Nanobody mutations against a YlxR domain-containing protein

The target is a YlxR domain-containing protein from Cyanophyceae.

Target sequence: MTPPRQRTTQKHKMPPGTRRCLSCRTLAPREQFWRVVRLFPSHQVVLDQGMGRSAYLCPRRECLQQAQQKNRLGKVLKTPIPPEIYATLWARITIPDPVPDTHLPNAQSDPQYRESGGHG

Starting nanobody, numbered sequentially like the target: QVQLVESGGGLVQAGGSLRLSCAASGYTSSIAVSGWFRQAPGKEREGVAAMVVSSGRTLYADSVKGRFTISRDKGKNTVYLQMDSLKPEDTATYYCAAVVEDSSGNYSWQWGQGTQVTVSS

Backbone model:
Amino acid sequence: MTPPRQRTTQKHKMPPGTRRCLSCRTLAPREQFWRVVRLFPSHQVVLDQGMGRSAYLCPRRECLQQAQQKNRLGKVLKTPIPPEIYATLWARITIPDPVPDTHLPNAQSDPQYRESGGHG
Amino acid sequence: QVQLVESGGGLVQAGGSLRLSCAASGYTSSIAVSGWFRQAPGKEREGVAAMVVSSGRTLYADSVKGRFTISRDKGKNTVYLQMDSLKPEDTATYYCAAVVEDSSGNYSWQWGQGTQVTVSS
């Protein structure tokens, strides 16, 4: 999948490729965040890659816990978040990983999808 | 409440194998993630392997990938760490850990007491 086209200018003074953590509101390059995606058109929720509505989260326990406690992912993505998504993110905190997992796991229940996003 | 008890540690020569076990008891249906951590003297505790219980999806630290395997016995609430091709740098106290979900849907950690693994050269 090709990278999403950039169509935004200057609305919130964000540099290109910058995203905001759903929990702590920190701005950083998108590569520093976990990405949670509601796929278009299936509305299946996946991690890291895929085409659809997205939310970004720091790979830190505090940010994940806050997002889960307040259902921030469900609210932003406008869909229920499967418990498997949260369990997978908690597993990532368990294992030292300096880069968000951009590879889909070998488990058959995890779909493979490309990076998406026609808007920023 | 969840209690975790590790076993299977010991002394082994480099290149050898060990299998660690972690028996879970109590409210084990609350376990969302099972995992293993280790801590060597003078070092920080680090995650080694994890399994998402609902799907069986596994994750491994790069330092052990291909040598260690996490698995689960569905009927006995027991999680294993098979450690093959052991190296002296794998020497550490190994801890079983679980991420458990409380009645409010919040996740927290539960820890075992640890089991010593020593790999001699």

All structures and binding effects described here are computer predictions, not measurements.

1. Q: Ser54, in the nanobody's CDR2, hydrogen-bonds to target Glu84. What does Ser54Tyr do to the starting design?

A: Predicted affinity decreases, and the mutant has no reliable binding pose. Tyrosine keeps a hydroxyl but holds it much farther from the backbone, probably too far out to reproduce serine's bond. The starting design remains the running best.

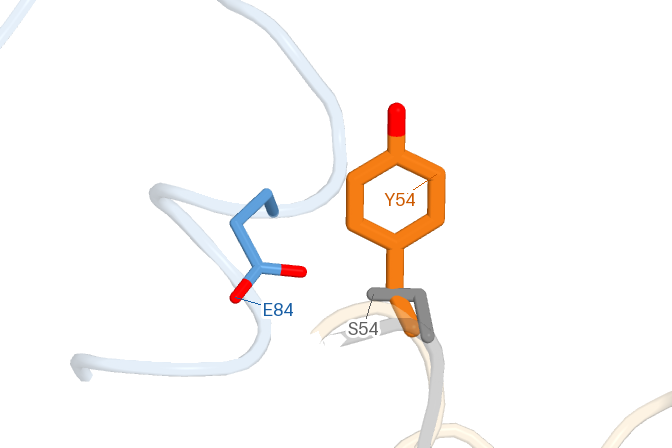
Ser54Tyr beside target Glu84, with the old side chain in gray, the new one in orange and target residues in blue. Here and below, any dashes link polar atoms that lie close in one sampled model; some don't hold up in repeat predictions, and the text doesn't count them.

2. Q: Tyr107, in the nanobody's CDR3, rests against target Gln68 and Trp90. How does Tyr107Asp fare?

A: There is a large decrease in predicted affinity, and the complex cannot be modelled with confidence. A short, charged aspartate is likely a poor substitute for a ring that covers part of the target's tryptophan.

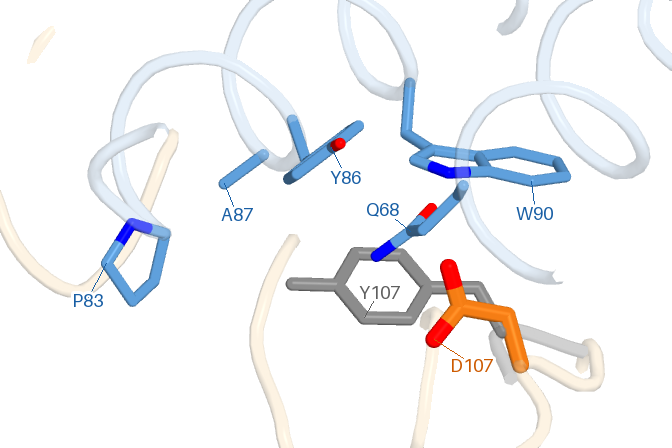
Tyr107Asp with target Gln68, Tyr86 and Trp90.

3. Q: Val33, in CDR1 of the nanobody, sits against target Ala87, Trp90 and Ala91. What follows from Val33Ile?

A: Predicted affinity decreases sharply, and no dependable pose emerges. Isoleucine adds just one carbon, but the two target alanines let the nanobody come close to the helix, so there may be no room for it.

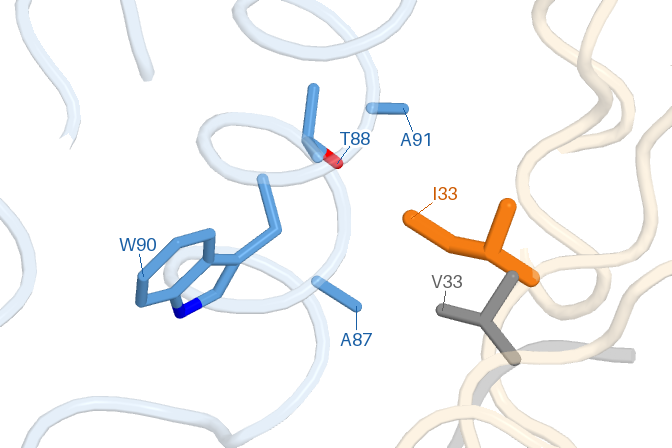
Val33Ile with target Ala87, Trp90 and Ala91.

4. Q: The nanobody's Arg57, in CDR2, only grazes target Thr88 and Asp110. What is the effect of Arg57Leu?

A: Predicted affinity increases. Leu57 itself just brushes Thr88, while nanobody Leu59 gains a contact with target Ile95. Removing a long, charged side chain that contributes little may help CDR2 settle on the helix, though the contacts explain the gain only in part. Arg57Leu is carried forward in the new running best.

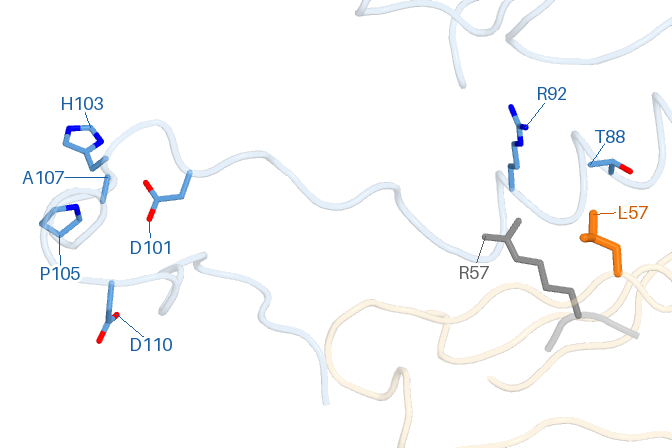
Arg57Leu with nearby target residues, including Thr88, Arg92 and Asp110.

5. Q: In the running best, CDR2 residue Ala50 meets target Ala91, Thr94 and Ile95. What happens with Ala50Tyr?

A: The mutant shows a steep decrease in predicted affinity and lacks a trustworthy pose. A methyl group already reaches three target residues here, so an aromatic ring would probably push the partners apart.

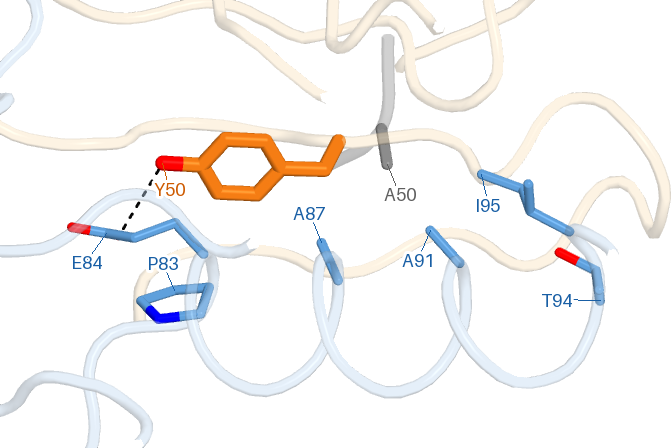
Ala50Tyr with target residues including Ala91, Thr94 and Ile95.

6. Q: Nanobody Val33 now contacts target Ala87 and Ala91, and Ser55 in CDR2 hydrogen-bonds to target Glu84. How do Val33Ile and Ser55Tyr perform together?

A: Predicted affinity decreases greatly, with the binding geometry left uncertain. Val33Ile had a similar effect alone in the starting design and could account for the loss, so the pair says little about tyrosine at 55.

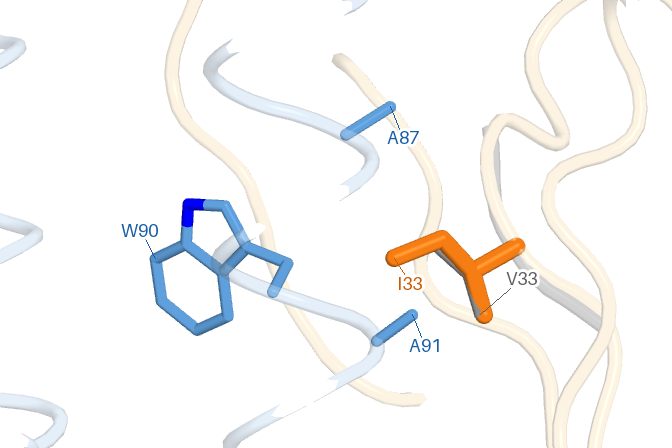
Val33Ile, one of the two mutations, with target Ala87, Trp90 and Ala91.

7. Q: The ring of nanobody Tyr107 lies against target Tyr86 and Trp90 in the running best. What does Tyr107Phe, which removes its hydroxyl, do?

A: It decreases predicted affinity. The pose moves, and Phe107 touches Gln68 and Trp90 but no longer Tyr86. The hydroxyl has no identified hydrogen bond to lose, so its value may lie in the extra reach or polarity that positions the ring.

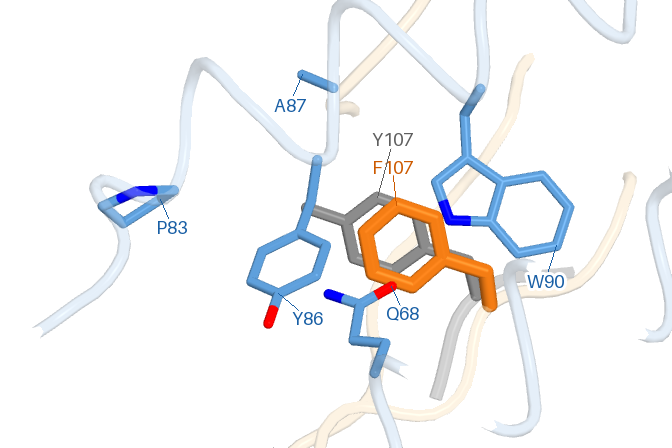
Tyr107Phe with target Gln68, Tyr86 and Trp90.

8. Q: Nanobody Ser55 forms a hydrogen bond with target Glu84. What comes of Ser55Arg?

A: Predicted affinity decreases. Arg55 leans on Glu84 without forming a salt bridge, the hydrogen bond is gone, and nanobody Asn106 loses its packing against target Gln69. Opposite charges help most when their geometry suits, and arginine may be too long to pair with this glutamate.

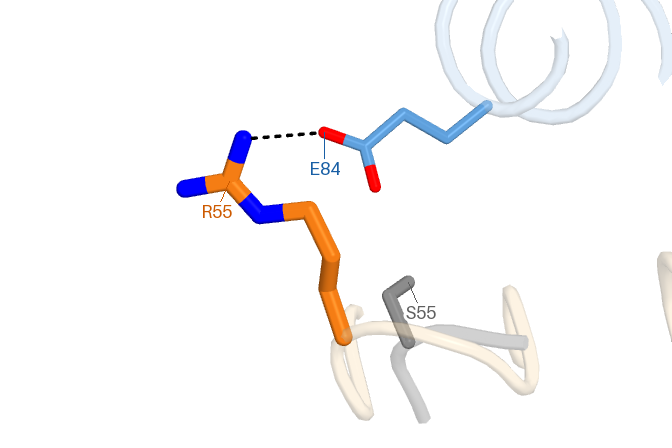
Ser55Arg beside target Glu84.

9. Q: Nanobody Val33 still sits on target Ala87 and Ala91. What does Val33Ile do as the only change to the running best, which carries Leu57?

A: Once more, predicted affinity decreases heavily and no pose is convincing. The same result with either arginine or leucine at 57 supports the idea of a tight local fit around the valine.

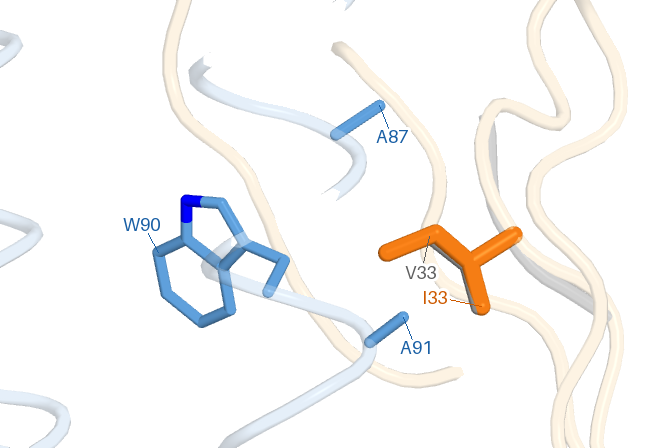
Val33Ile next to target Ala87, Trp90 and Ala91.

10. Q: Nanobody Ser55 hydrogen-bonds to target Glu84, and Trp109 in CDR3 touches target Thr94. What is the result of combining Ser55Ile and Trp109Phe?

A: A large increase in predicted affinity results. Ile55 trades the hydrogen bond for packing against Glu84, while Phe109 contacts target Arg61, Trp90 and Thr94. Nanobody Ala50, Leu59 and Asn106 lose their packing on target Thr94, Ile95 and Gln69, respectively.

The smaller ring may fit better beside Trp90, and isoleucine may cover the hydrocarbon part of the glutamate. Neither mutation is tested alone, so the credit cannot be divided. Both enter the running best.

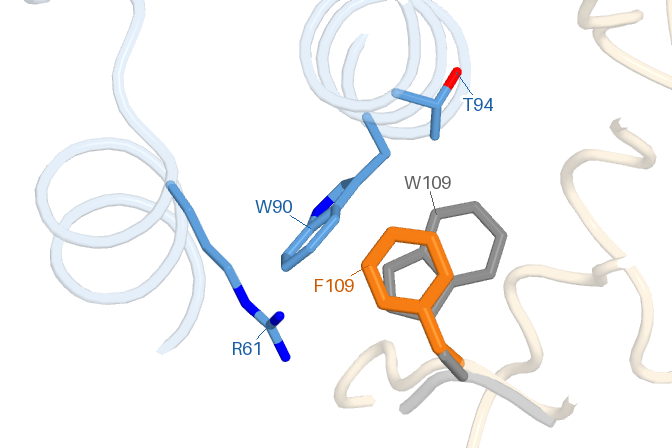
Trp109Phe, one of the two mutations, with target Arg61, Trp90 and Thr94.

11. Q: Ala32, in the nanobody's CDR1, makes only glancing contact with target Ala87. How does Ala32Gly compare with the running best?

A: Predicted affinity decreases by a wide margin. Gly32 still skims Ala87, and nanobody Tyr107 even gains a contact with target Gln68, so the contacts do not explain the loss. Glycine's flexibility may loosen the loop that positions Val33.

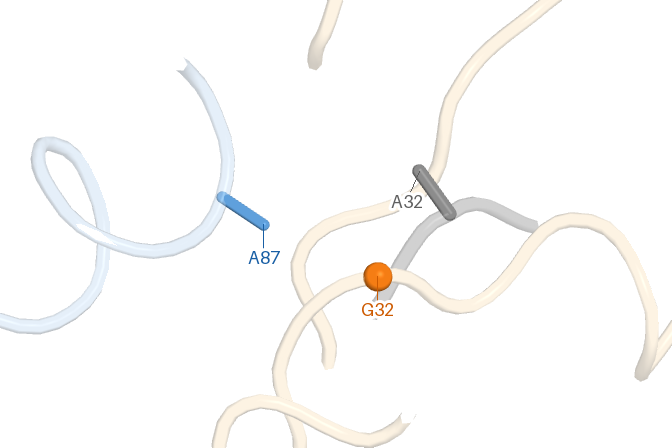
Ala32Gly beside target Ala87.

12. Q: Val52, in the nanobody's CDR2, nestles against target Ala87 and Thr88. What does Val52Tyr bring?

A: It brings a large decrease in predicted affinity, with no credible placement on the target. Like positions 33 and 50, this one faces small side chains on the helix and probably lacks space for a much bigger residue.

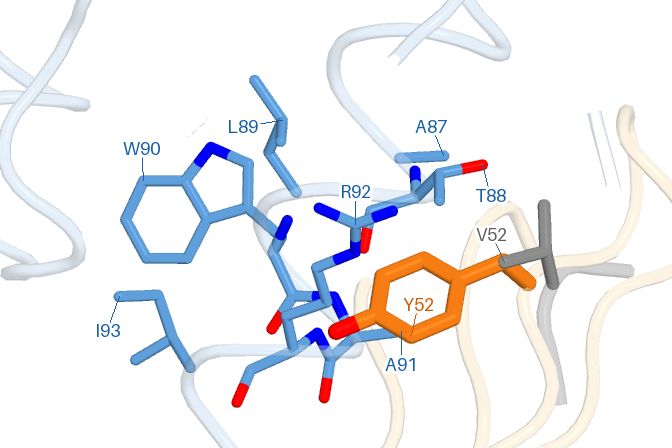
Val52Tyr with the target stretch from Ala87 to Ile93.

13. Q: Leu59 in the nanobody's CDR2 contacts target Ala91 and Arg92, while Tyr107 contacts target Tyr86, Ala87 and Trp90. What happens when Leu59Val accompanies Tyr107Phe?

A: Predicted affinity decreases steeply, and the binding mode is unresolved. Both mutations shorten a side chain at the interface. Tyr107Phe alone caused a smaller loss in an earlier design, which suggests that valine's shorter reach adds to it, but Leu59Val is not tested separately.

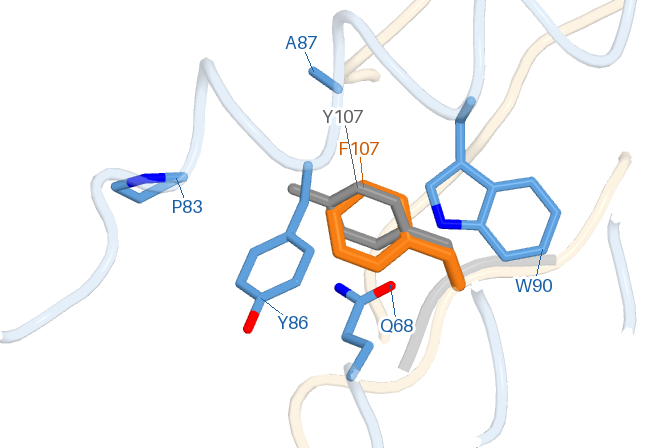
Tyr107Phe, one of the two mutations, with target Tyr86, Ala87 and Trp90.

14. Q: Asn106, in the nanobody's CDR3, now hardly reaches target Gln69. What is the effect of Asn106Leu?

A: Predicted affinity is essentially unchanged. Leu106 does pack against Gln69, but a nonpolar contact with a polar residue, probably at the rim of the interface, seems to be worth little. The running best keeps Asn106.

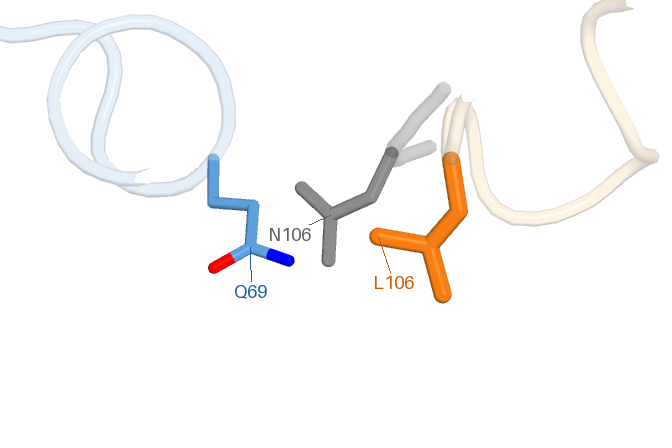
Asn106Leu beside target Gln69.

15. Q: Nanobody Phe109 lies against target Arg61, Trp90 and Thr94. How does Phe109Glu fare?

A: Predicted affinity decreases. Glu109 forms a salt bridge with Arg61 but gives up the packing against Trp90 and Thr94. The charge pair apparently does not make up for the surface that the ring covered.

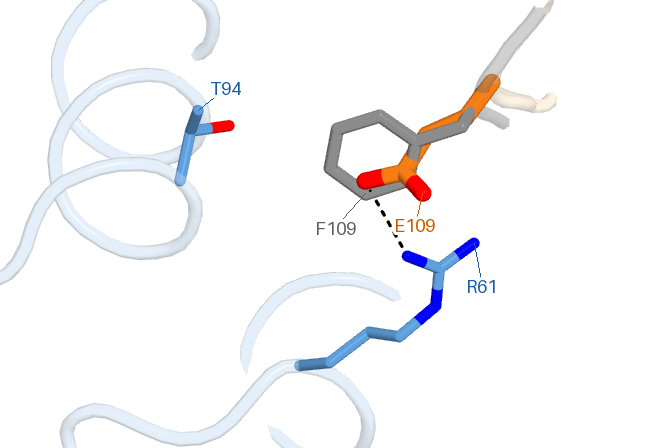
Phe109Glu with target Arg61 and Thr94.

16. Q: Nanobody Tyr107 rests on target Tyr86, Ala87 and Trp90. What does Tyr107Trp do?

A: This mutation increases predicted affinity. In a shifted pose, Trp107 keeps all three contacts, adds target Gln68 and makes a hydrogen bond involving the backbone with target Gln65. Nanobody Ala50 and Leu59 regain target Thr94 and Ile95, respectively, and Phe109 exchanges target Thr94 for Ile93.

The broader ring probably fills this site more completely, which fits the losses seen with the smaller phenylalanine and aspartate. Trp107 joins the running best.

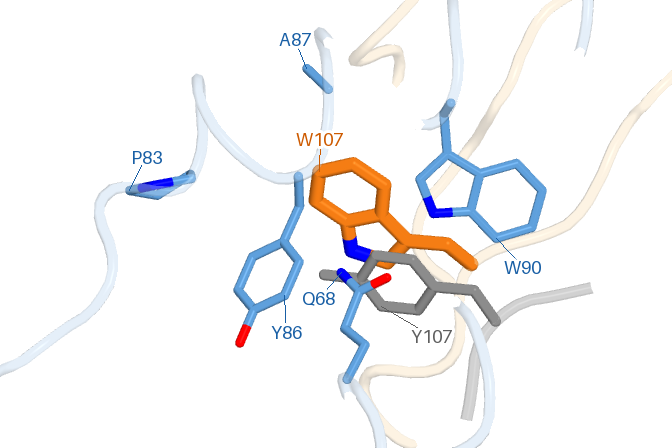
Tyr107Trp with target Gln68, Tyr86, Ala87 and Trp90.

17. Q: In the nanobody's CDR3, Val99 contacts target Trp90 and Asn106 lightly touches target Gln69. What follows from Val99His with Asn106Pro?

A: The pair greatly decreases predicted affinity. His99 stays on Trp90 and hydrogen-bonds to target Thr94, while Pro106 only brushes target Gln65 and Gln69. However, the nanobody shifts, Trp107 loses its bond to Gln65, and Phe109 leaves target Trp90 and Ile93. Histidine's bulk, proline's rigidity or both may disturb CDR3.

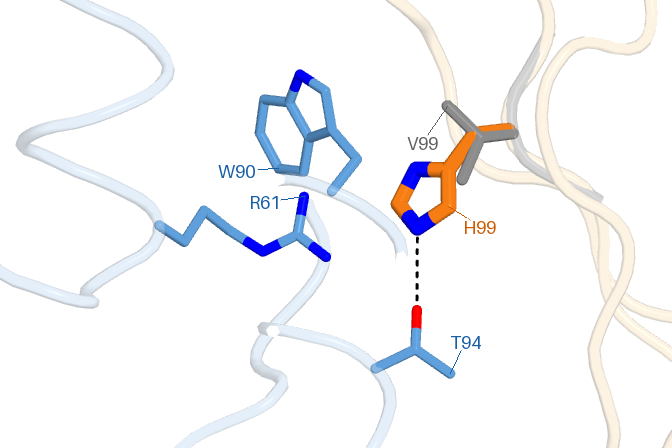
Val99His, one of the two mutations, with target Arg61, Trp90 and Thr94.

18. Q: Nanobody Val99 sits against target Trp90 in the running best. What does Val99Phe do?

A: Predicted affinity decreases sharply. Phe99 finds no consistent contact with the target, and the pose changes. Nanobody Ala50 loses target Thr94, Trp107 loses its bond to target Gln65, and Phe109 comes off Trp90. The similar disruption with histidine suggests that a ring at 99 crowds the other residues around Trp90.

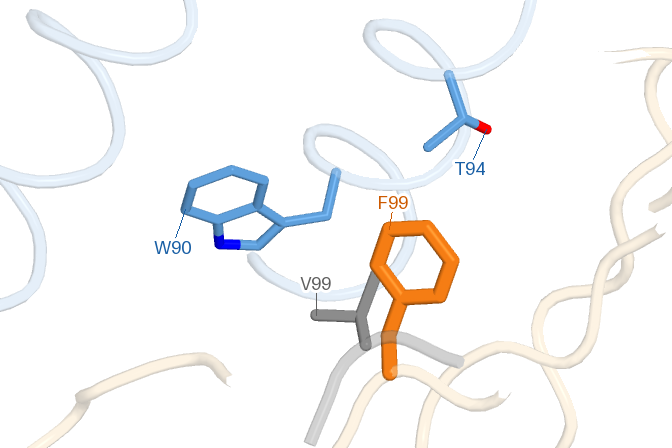
Val99Phe with target Trp90 and Thr94.

The best design overall is mutant 16, which carries Ser55Ile, Arg57Leu, Tyr107Trp and Trp109Phe. Its predicted affinity is far higher than that of the starting nanobody, and its interface is modelled with confidence.

Final sequence: QVQLVESGGGLVQAGGSLRLSCAASGYTSSIAVSGWFRQAPGKEREGVAAMVVSIGLTLYADSVKGRFTISRDKGKNTVYLQMDSLKPEDTATYYCAAVVEDSSGNWSFQWGQGTQVTVSS

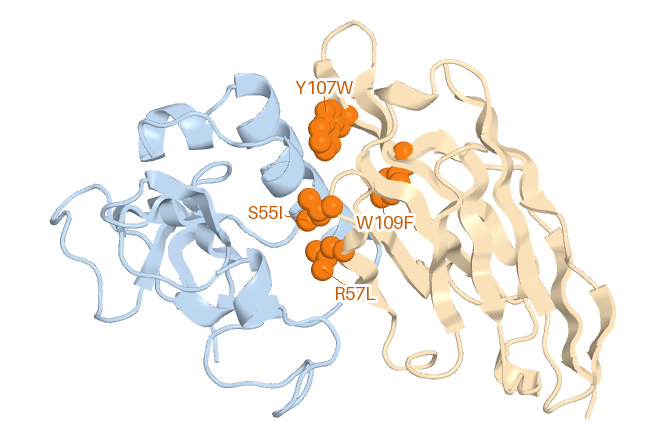
The final complex, with the target in pale blue, the nanobody in pale orange and the side chains that differ from the start as orange spheres.

For this target, the predictions favor a largely nonpolar surface laid along the helix from Glu84 to Thr94, with Trp90 as the focus. Three nanobody residues surround that tryptophan. Position 107 does best with tryptophan, which also reaches target Gln65, Gln68, Tyr86 and Ala87. Position 109 suits phenylalanine, which also meets target Arg61 and Ile93, and position 99 suits a compact valine.

Where the helix presents Ala87, Thr88, Ala91 and Thr94, the predictions favor keeping the nanobody's small Val33, Ala50 and Val52, with framework Phe37 against Thr94. Aliphatic side chains complete the surface: Leu57 on target Thr88, Leu59 on target Ala91, Arg92 and Ile95, and Ile55 on target Glu84, although Ile55 is supported only in combination with Phe109. Position 106 accepts asparagine or leucine about equally.

The predictions argue against added bulk at nanobody positions 33, 50, 52, 54 and 99, glycine at 32, a smaller ring at 107, and charged replacements at 55, 107 and 109. Here a new salt bridge or hydrogen bond does not appear to repay the loss of close packing around target Trp90.